A binder for this site on a bacterial cupin type-2 domain-containing protein has to suit a chemically mixed surface. Loops carrying proline, methionine and acidic residues lie beside strands that display a phenylalanine, a valine and arginines, so nonpolar patches and charges must be accommodated together. All structures and outcomes here were computed, and no affinity was measured.

Target sequence: MPHPNKIDFSAIEWISPMPGVRFKRHVVGNKQLRLVEYSREFAEPDWCVKGHTGYVIDGELEIDFDGTPVLYNTGDAINIPAGEENRHKAKILSEKATVFLSEDV

Starting binder, an 80-residue minibinder: SLETKKLFFAIYQNIDNKKIVKKAVKKLKKLAEKKKNKEYLTKKLDEFERYQQNSDDQAAADKAFRVLGEIYLGFMADEQ

In silico complex, binder last:
């Protein structure tokens, strides 16, 4: 059994809820920690109002904040508070992009 | 179609919200009635709902996400 303060993502299986995105997920209290891998075919088809805190491990993505596109690259942090005022849509600019996310559940 | 993709996305981002998910699944069931594989899609949508009803349980939510992916692929297979 892994140590309780370590999430060994290599031991967690991928889940793909739709083409172009797959993730590994671990729930702790009222948060989920996700390793998310996108491919270039992925583009969010509608506005997201959920909050995301995270880090771009590898790749390039563009997040459109209600008409204002913002470029994210490897090494950038993501800090999107939940709410309609921060509604966003992501699209993937690199062949693949990998992000780590902490999200409320 | 874009409408179909929006419904899947709504479910994905709101897996814990039974009201949002119920509404989206109802629309997907209507769309499934127009598909050649409607019996498969309807069965999978019922399976998804059974797991989603228990989405406070992490294992149930994970299974709901996996079944969601299967339903998505089933919808797209009929569009080819």
């Amino acid at each position: 059994m892994p140590h309780p303060n370590k999430i060994d993502f290599s031991a967690i299986e991928w889940i793909s809820p739709m083409p172009g995105v797959r993730f590994k997920r671990h729930v702790v209290g009222n948060k989920q920690l996700r390793l998310v891998e996108y491919s270039r075919e992925f583009a969010e088809p509608d506005w997201c109002v959920k909050g995301h805190t995270g880090y771009v491990i590898d790749g390039e993505l563009e997040i459109d904040f209600d008409g204002t596109p913002v470029l994210y690259n490897t090494g950038d942090a993501i800090n999107i508070p939940a709410g309609e005022e921060n509604r966003h849509k992501a699209k993937i600019l690199s062949e693949k992009a990998t992000v780590f996310l902490s999200e409320d559940v | 179609s874009l409408e179909t993709k929006k419904l899947f996305f709504a479910i994905y981002q709101n897996i814990d919200n039974k009201k949002i998910v119920k509404k989206a699944v109802k629309k997907l069931k209507k769309l499934a009635e127009k598909k050649k594989n409607k019996e498969y899609l309807t069965k999978k949508l019922d399976e998804f709902e059974r797991y989603q009803q228990n989405s406070d349980d992490q294992a149930a939510a994970d299974k709901a996400f996996r079944v969601l992916g299967e339903i998505y692929l089933g919808f797209m297979a009929d569009e080819q």

The starting design met the target with two helices. Helix 1 lay along the target loops around M18 and P45, while helix 4 faced target I15, F23, R25 and V27. Each trial was made from, and compared with, the best design so far, called the template.

Trial 1 introduced Q58P, and the modelled interaction became far weaker. In helix 4, binder Q58 had rested against target V27 and hydrogen-bonded to its backbone. Proline cannot donate a hydrogen bond and tends to disrupt helices, either of which may explain why the variant could not be placed reliably on the target.

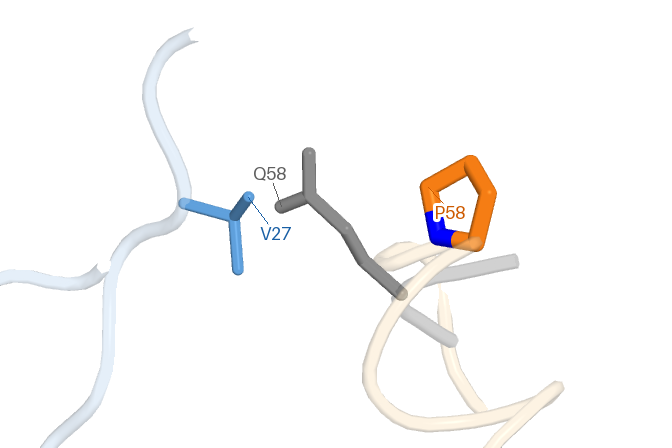
Q58P laid onto the template's pose near target V27, with the old side chain gray, the new one orange and target residues blue. Dashes in these pictures mark polar contacts in a single prediction; the discussion ignores those that don't recur across predictions.

Trial 2 paired L2V/L68W, which greatly weakened the modelled interaction. Binder L2 had only grazed target P45, and L68 target P17. No dependable complex emerged. Tryptophan may have been too bulky at position 68, but such marginal contacts explain little, and neither mutation was tested alone.

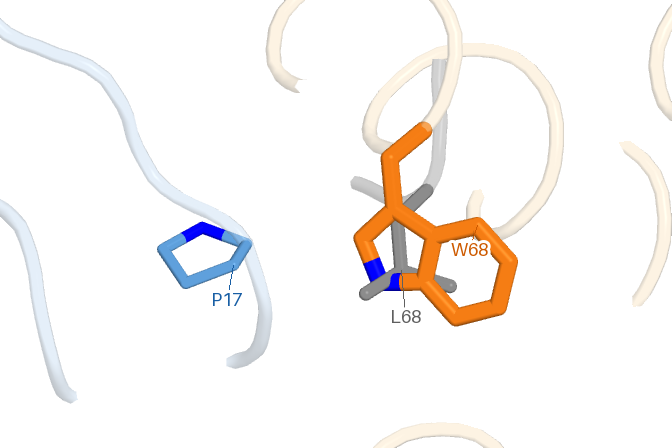
L68W beside target P17.

With K6Y/F8Y/Q13E in trial 3, the modelled interaction was much weaker. In helix 1, binder K6 had lain against target P45 and D46, F8 had brushed M18, and Q13 had met C48 and K50, with a backbone hydrogen bond to the latter. The variant's pose was uncertain. Removing a positive charge and adding a negative one near an acidic loop may have been unfavorable, though the mutations were not separated.

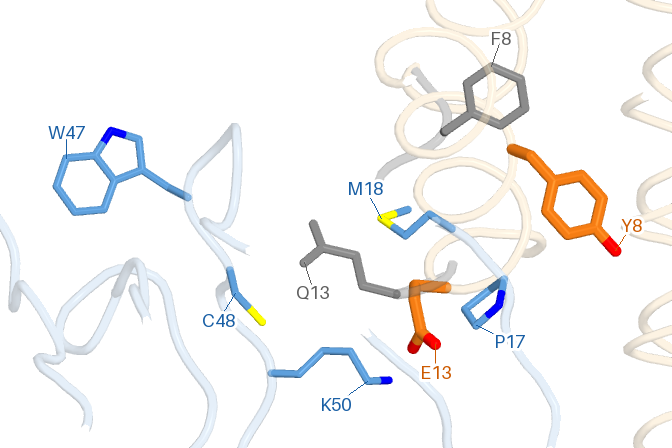
Q13E and F8Y laid onto the template's pose, with target P17, M18, W47, C48 and K50.

Trial 4 made F65R alone and gave a far weaker modelled interaction. The helix 4 phenylalanine had covered target I15, F23 and R25. Arginine retained only the R25 contact, bringing like charges together, and binder Q58 lost its hydrogen bond to target V27. Repulsion and lost nonpolar contact probably both contributed.

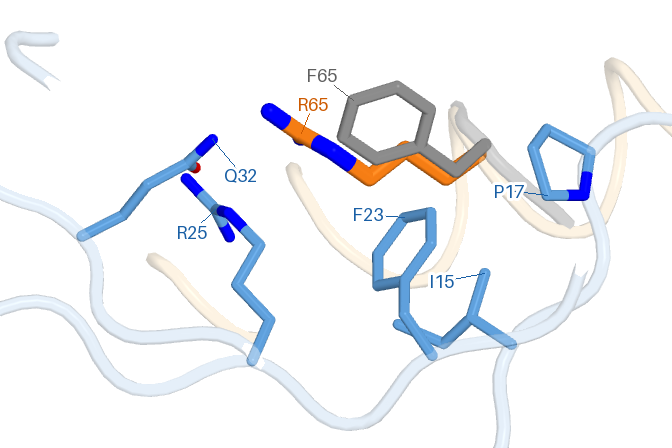
F65R among target I15, P17, F23, R25 and Q32.

In trial 5, D16Y made the modelled interaction stronger. The aspartate, in a binder loop, had scarcely reached target V105. Tyrosine settled against that valine and hydrogen-bonded to target R25, so its nonpolar ring and polar tip both appeared useful. Binder Q58 switched its hydrogen bond from the V27 backbone to R25, and F65 lost contact with target I15. This variant became the template.

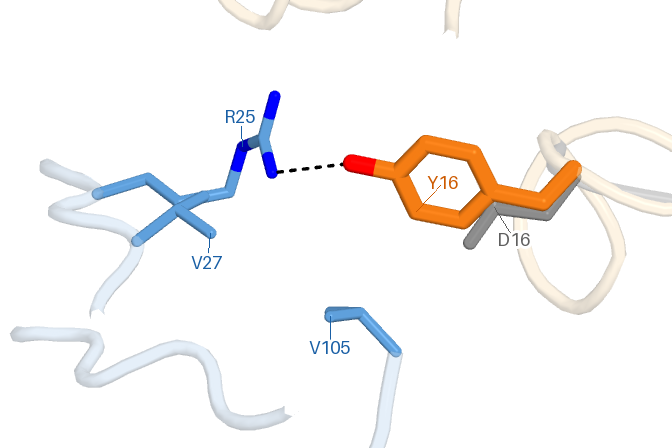
D16Y with target R25, V27 and V105.

Trial 6 combined F65V/G69I, and the modelled interaction weakened sharply. Binder F65 had leaned on target F23 and R25, while G69, a turn further along helix 4, lay just within reach of target S16 and P17. The complex could not be modelled with confidence. Valine may have been too short to replace the ring, or isoleucine may have crowded a space that suited glycine.

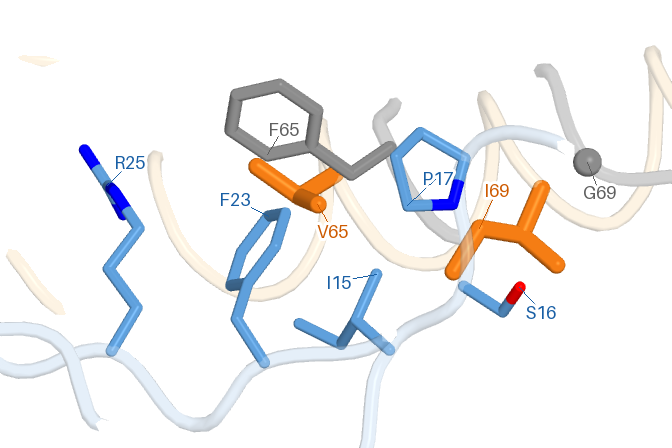
F65V and G69I near target I15, S16, P17, F23 and R25.

Trial 7 brought in F9W/A61V and strengthened the modelled interaction. Binder F9 had sat against target E44, P45 and D46. Tryptophan kept those contacts, reached M18 and F42, and hydrogen-bonded to the backbone at D46 and W47. On helix 4, valine made firm contact with target R25 where alanine had hardly met it, and binder Q58 gained a backbone hydrogen bond to that arginine. Either larger side chain could have helped by filling space. Both entered the template.

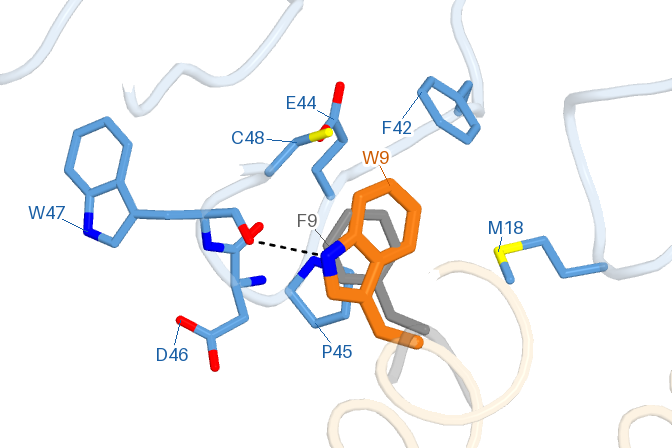
F9W with target M18, F42, E44, P45, D46, W47 and C48.

After F8L/R66A/Y72W in trial 8, the modelled interaction was stronger. Binder position 8 lost its faint contact with target M18. Binder R66 had formed a salt bridge with target E13, hydrogen-bonded to the W14 backbone and lain against I15, whereas alanine merely skimmed I15 and S16. At position 72, tryptophan kept tyrosine's contacts with target M18 and P19 and added P45, while binder W9 exchanged target F42 for C48. The R66 bonds were evidently dispensable in this combination, but no single mutation could be credited. All three were carried forward.

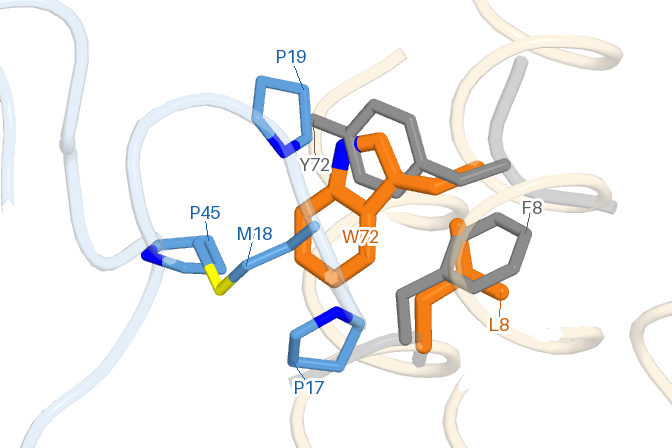
Y72W and F8L with target P17, M18, P19 and P45.

Trial 9 changed helix 4 with V61N/D62E/L68M, leaving the modelled interaction far weaker. Asparagine largely gave up valine's contact with target R25. Glutamate preserved aspartate's salt bridge to R25 and its contact with target I15, and methionine, like leucine, only grazed target P17. Binder Q58 lost a hydrogen bond to R25. Poorer fit around that arginine is a plausible cause, although the three mutations were tested only together.

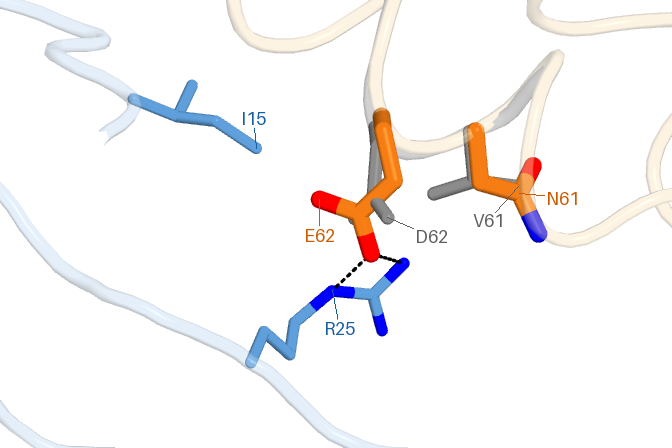
D62E and V61N beside target I15 and R25.

Trial 10 restored two original residues through W9F/W72Y, and the modelled interaction was essentially unchanged. Binder F9 still met target M18, E44, P45 and D46, but lacked the C48 contact and the backbone hydrogen bonds. Binder Y72 kept target M18 and P19 and lost P45. The smaller rings apparently sufficed, and the template stayed as it was.

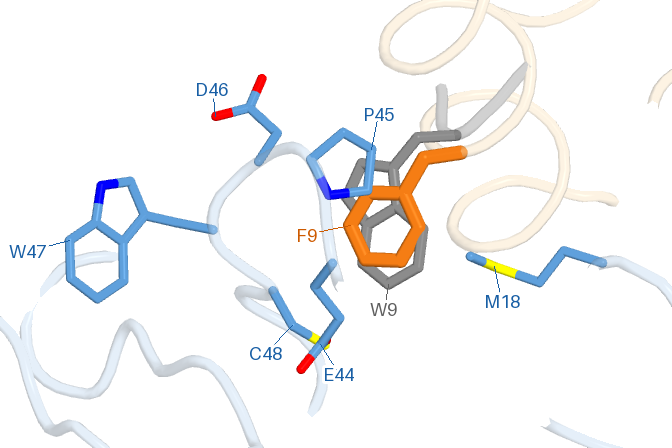
W9F with target M18, E44, P45, D46, W47 and C48.

L2F/Y16F/Q58Y, in trial 11, made the modelled interaction weaker. Binder position 2 remained at the fringe of target P45. F16 still touched target V105 but, lacking a hydroxyl, lost the hydrogen bond to R25. Y58 stayed against target V27 and bonded to R25 through its backbone, in place of the glutamine's bond. Fewer polar side chains engaging that arginine may account for the loss, though none of these mutations was isolated.

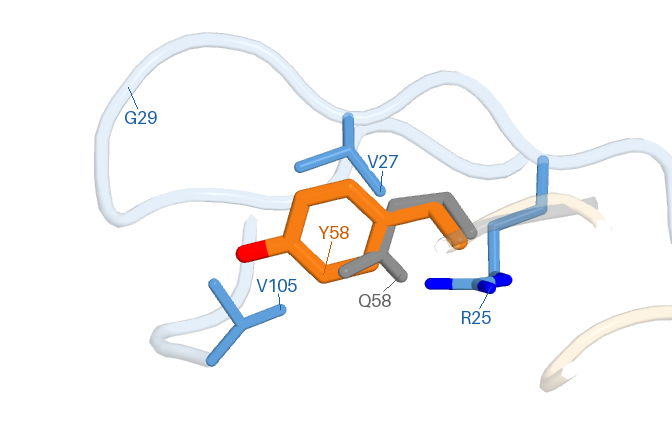
Q58Y near target R25, V27, G29 and V105.

Trial 12 applied D62W/W72I, and a much weaker modelled interaction followed. Binder D62 had paired with target R25 and touched I15, while W72 had spanned target M18, P19 and P45. No trustworthy pose was obtained. Replacing the salt-bridging acid with a bulky neutral ring, or removing the ring over the prolines, could each have been responsible.

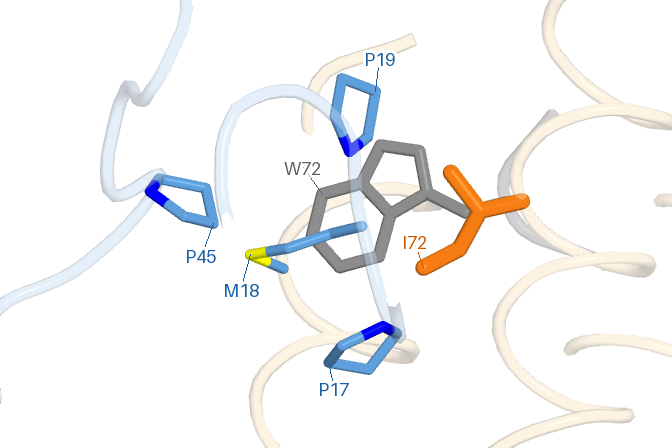
W72I with target P17, M18, P19 and P45.

Trial 13 tested Y12W/F65L, and the modelled interaction held about level. In helix 1, tryptophan kept tyrosine's contacts with target P17 and M18 and added V21 and F23, but lost the hydrogen bond to R34. Binder L65 met target I15 and F23, where phenylalanine had met P17, F23 and R25, and binder L2 drew closer to target P45. Both replacements preserved nonpolar cover, which may be why they were tolerated. Neither was retained.

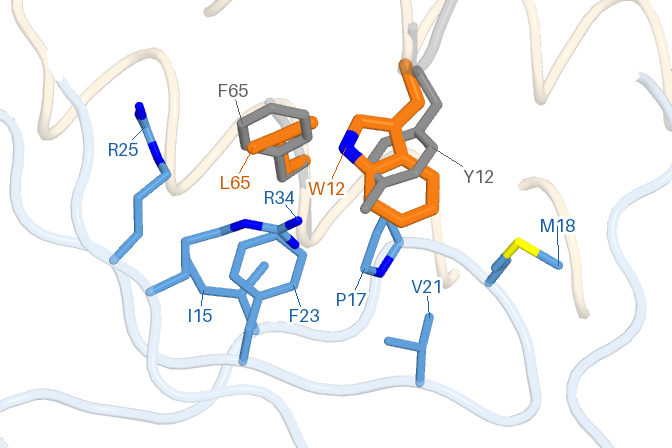
Y12W and F65L among target I15, P17, M18, V21, F23, R25 and R34.

Trial 14 took F65L alone, with no appreciable change in the modelled interaction. Leucine stayed against target F23 while losing P17 and R25. Set beside the arginine result, this suggested that binder position 65 needed nonpolar bulk but not necessarily a ring. The template kept phenylalanine.

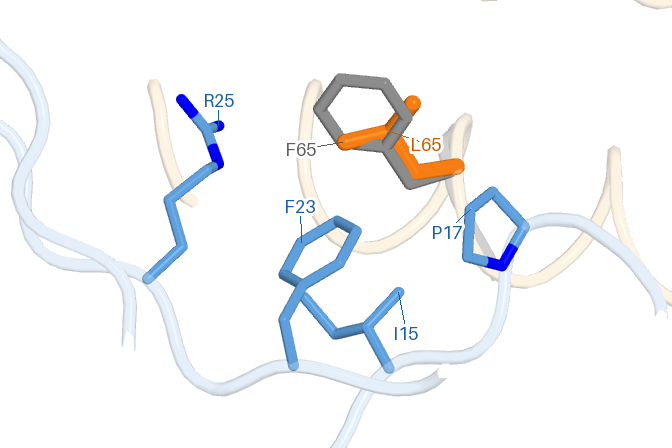
F65L with target I15, P17, F23 and R25.

In trial 15, W9F on its own left the modelled interaction about the same. Phenylalanine again held target M18, E44, P45 and D46 without the C48 contact or backbone hydrogen bonds, so those extras seemed to add little to this template. That hinted at a role for A61V in the gain of trial 7, though it was never tested alone. W9 remained.

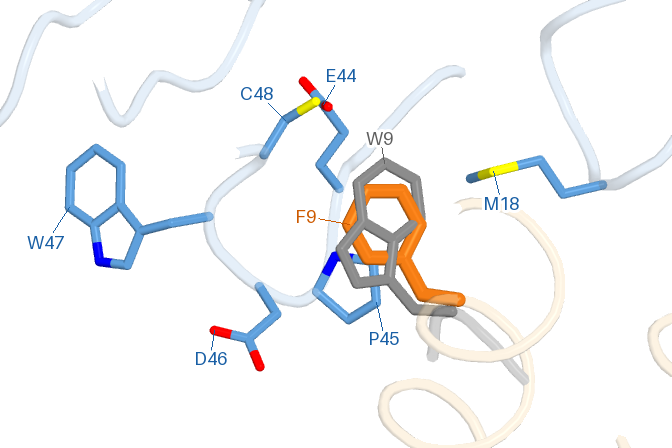
W9F beside target M18, E44, P45, D46, W47 and C48.

Trial 16 made Y12M, and the modelled interaction was neither clearly stronger nor weaker. Methionine maintained contact with target P17 and M18 but lost the hydrogen bond to R34, while the backbones of binder G69 and target P17 formed a new one. As with tryptophan here, nonpolar contact seemed to matter more than the bond to R34. The template was unchanged.

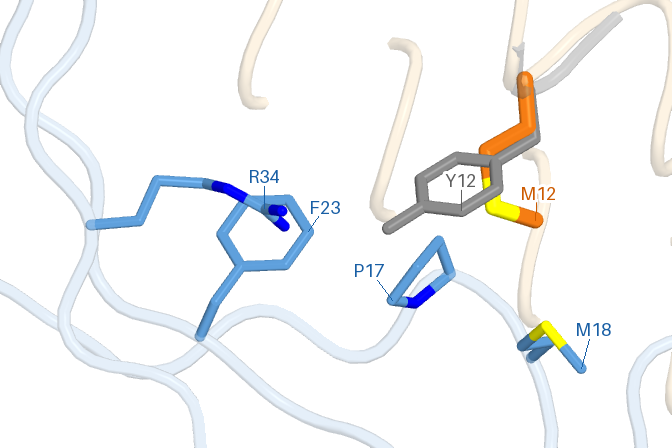
Y12M with target P17, M18, F23 and R34.

The best design overall came from trial 8 and carried F8L/F9W/D16Y/A61V/R66A/Y72W. Its modelled interaction was far stronger than that of the starting binder, and its interface was predicted with confidence.

Final binder: SLETKKLLWAIYQNIYNKKIVKKAVKKLKKLAEKKKNKEYLTKKLDEFERYQQNSDDQAAVDKAFAVLGEIWLGFMADEQ

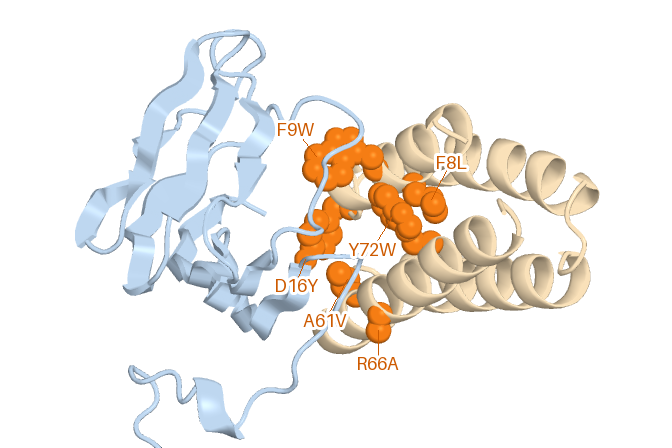
The whole final complex, with the target pale blue, the binder pale orange and side chains that differ from the start shown as orange spheres.

The predictions favored a binder that surrounded target R25 and covered the nonpolar surface nearby. Around that arginine, the preferred binder residues were Y16, which also reached target V105, along with a hydrogen-bonding Q58, a small nonpolar V61 and an acidic D62. Only Y16 was isolated as an improvement. Binder position 65 suited phenylalanine or leucine against target F23, and position 12 accepted tyrosine, tryptophan or methionine against P17 and M18. Aromatic rings served at positions 9 and 72, over the target's P45 loop and M18/P19 respectively, with no clear need for tryptophan. Binder K5, K6 and Q13 completed the contact from P45 to K50.

The predictions most clearly disfavored proline at binder position 58 and arginine at 65, next to target R25. On the less certain evidence of combined mutations, they also argued against added bulk at 62, 68 or 69, a polar residue at 61, valine at 65, loss of the ring at 72, and a more negative helix 1.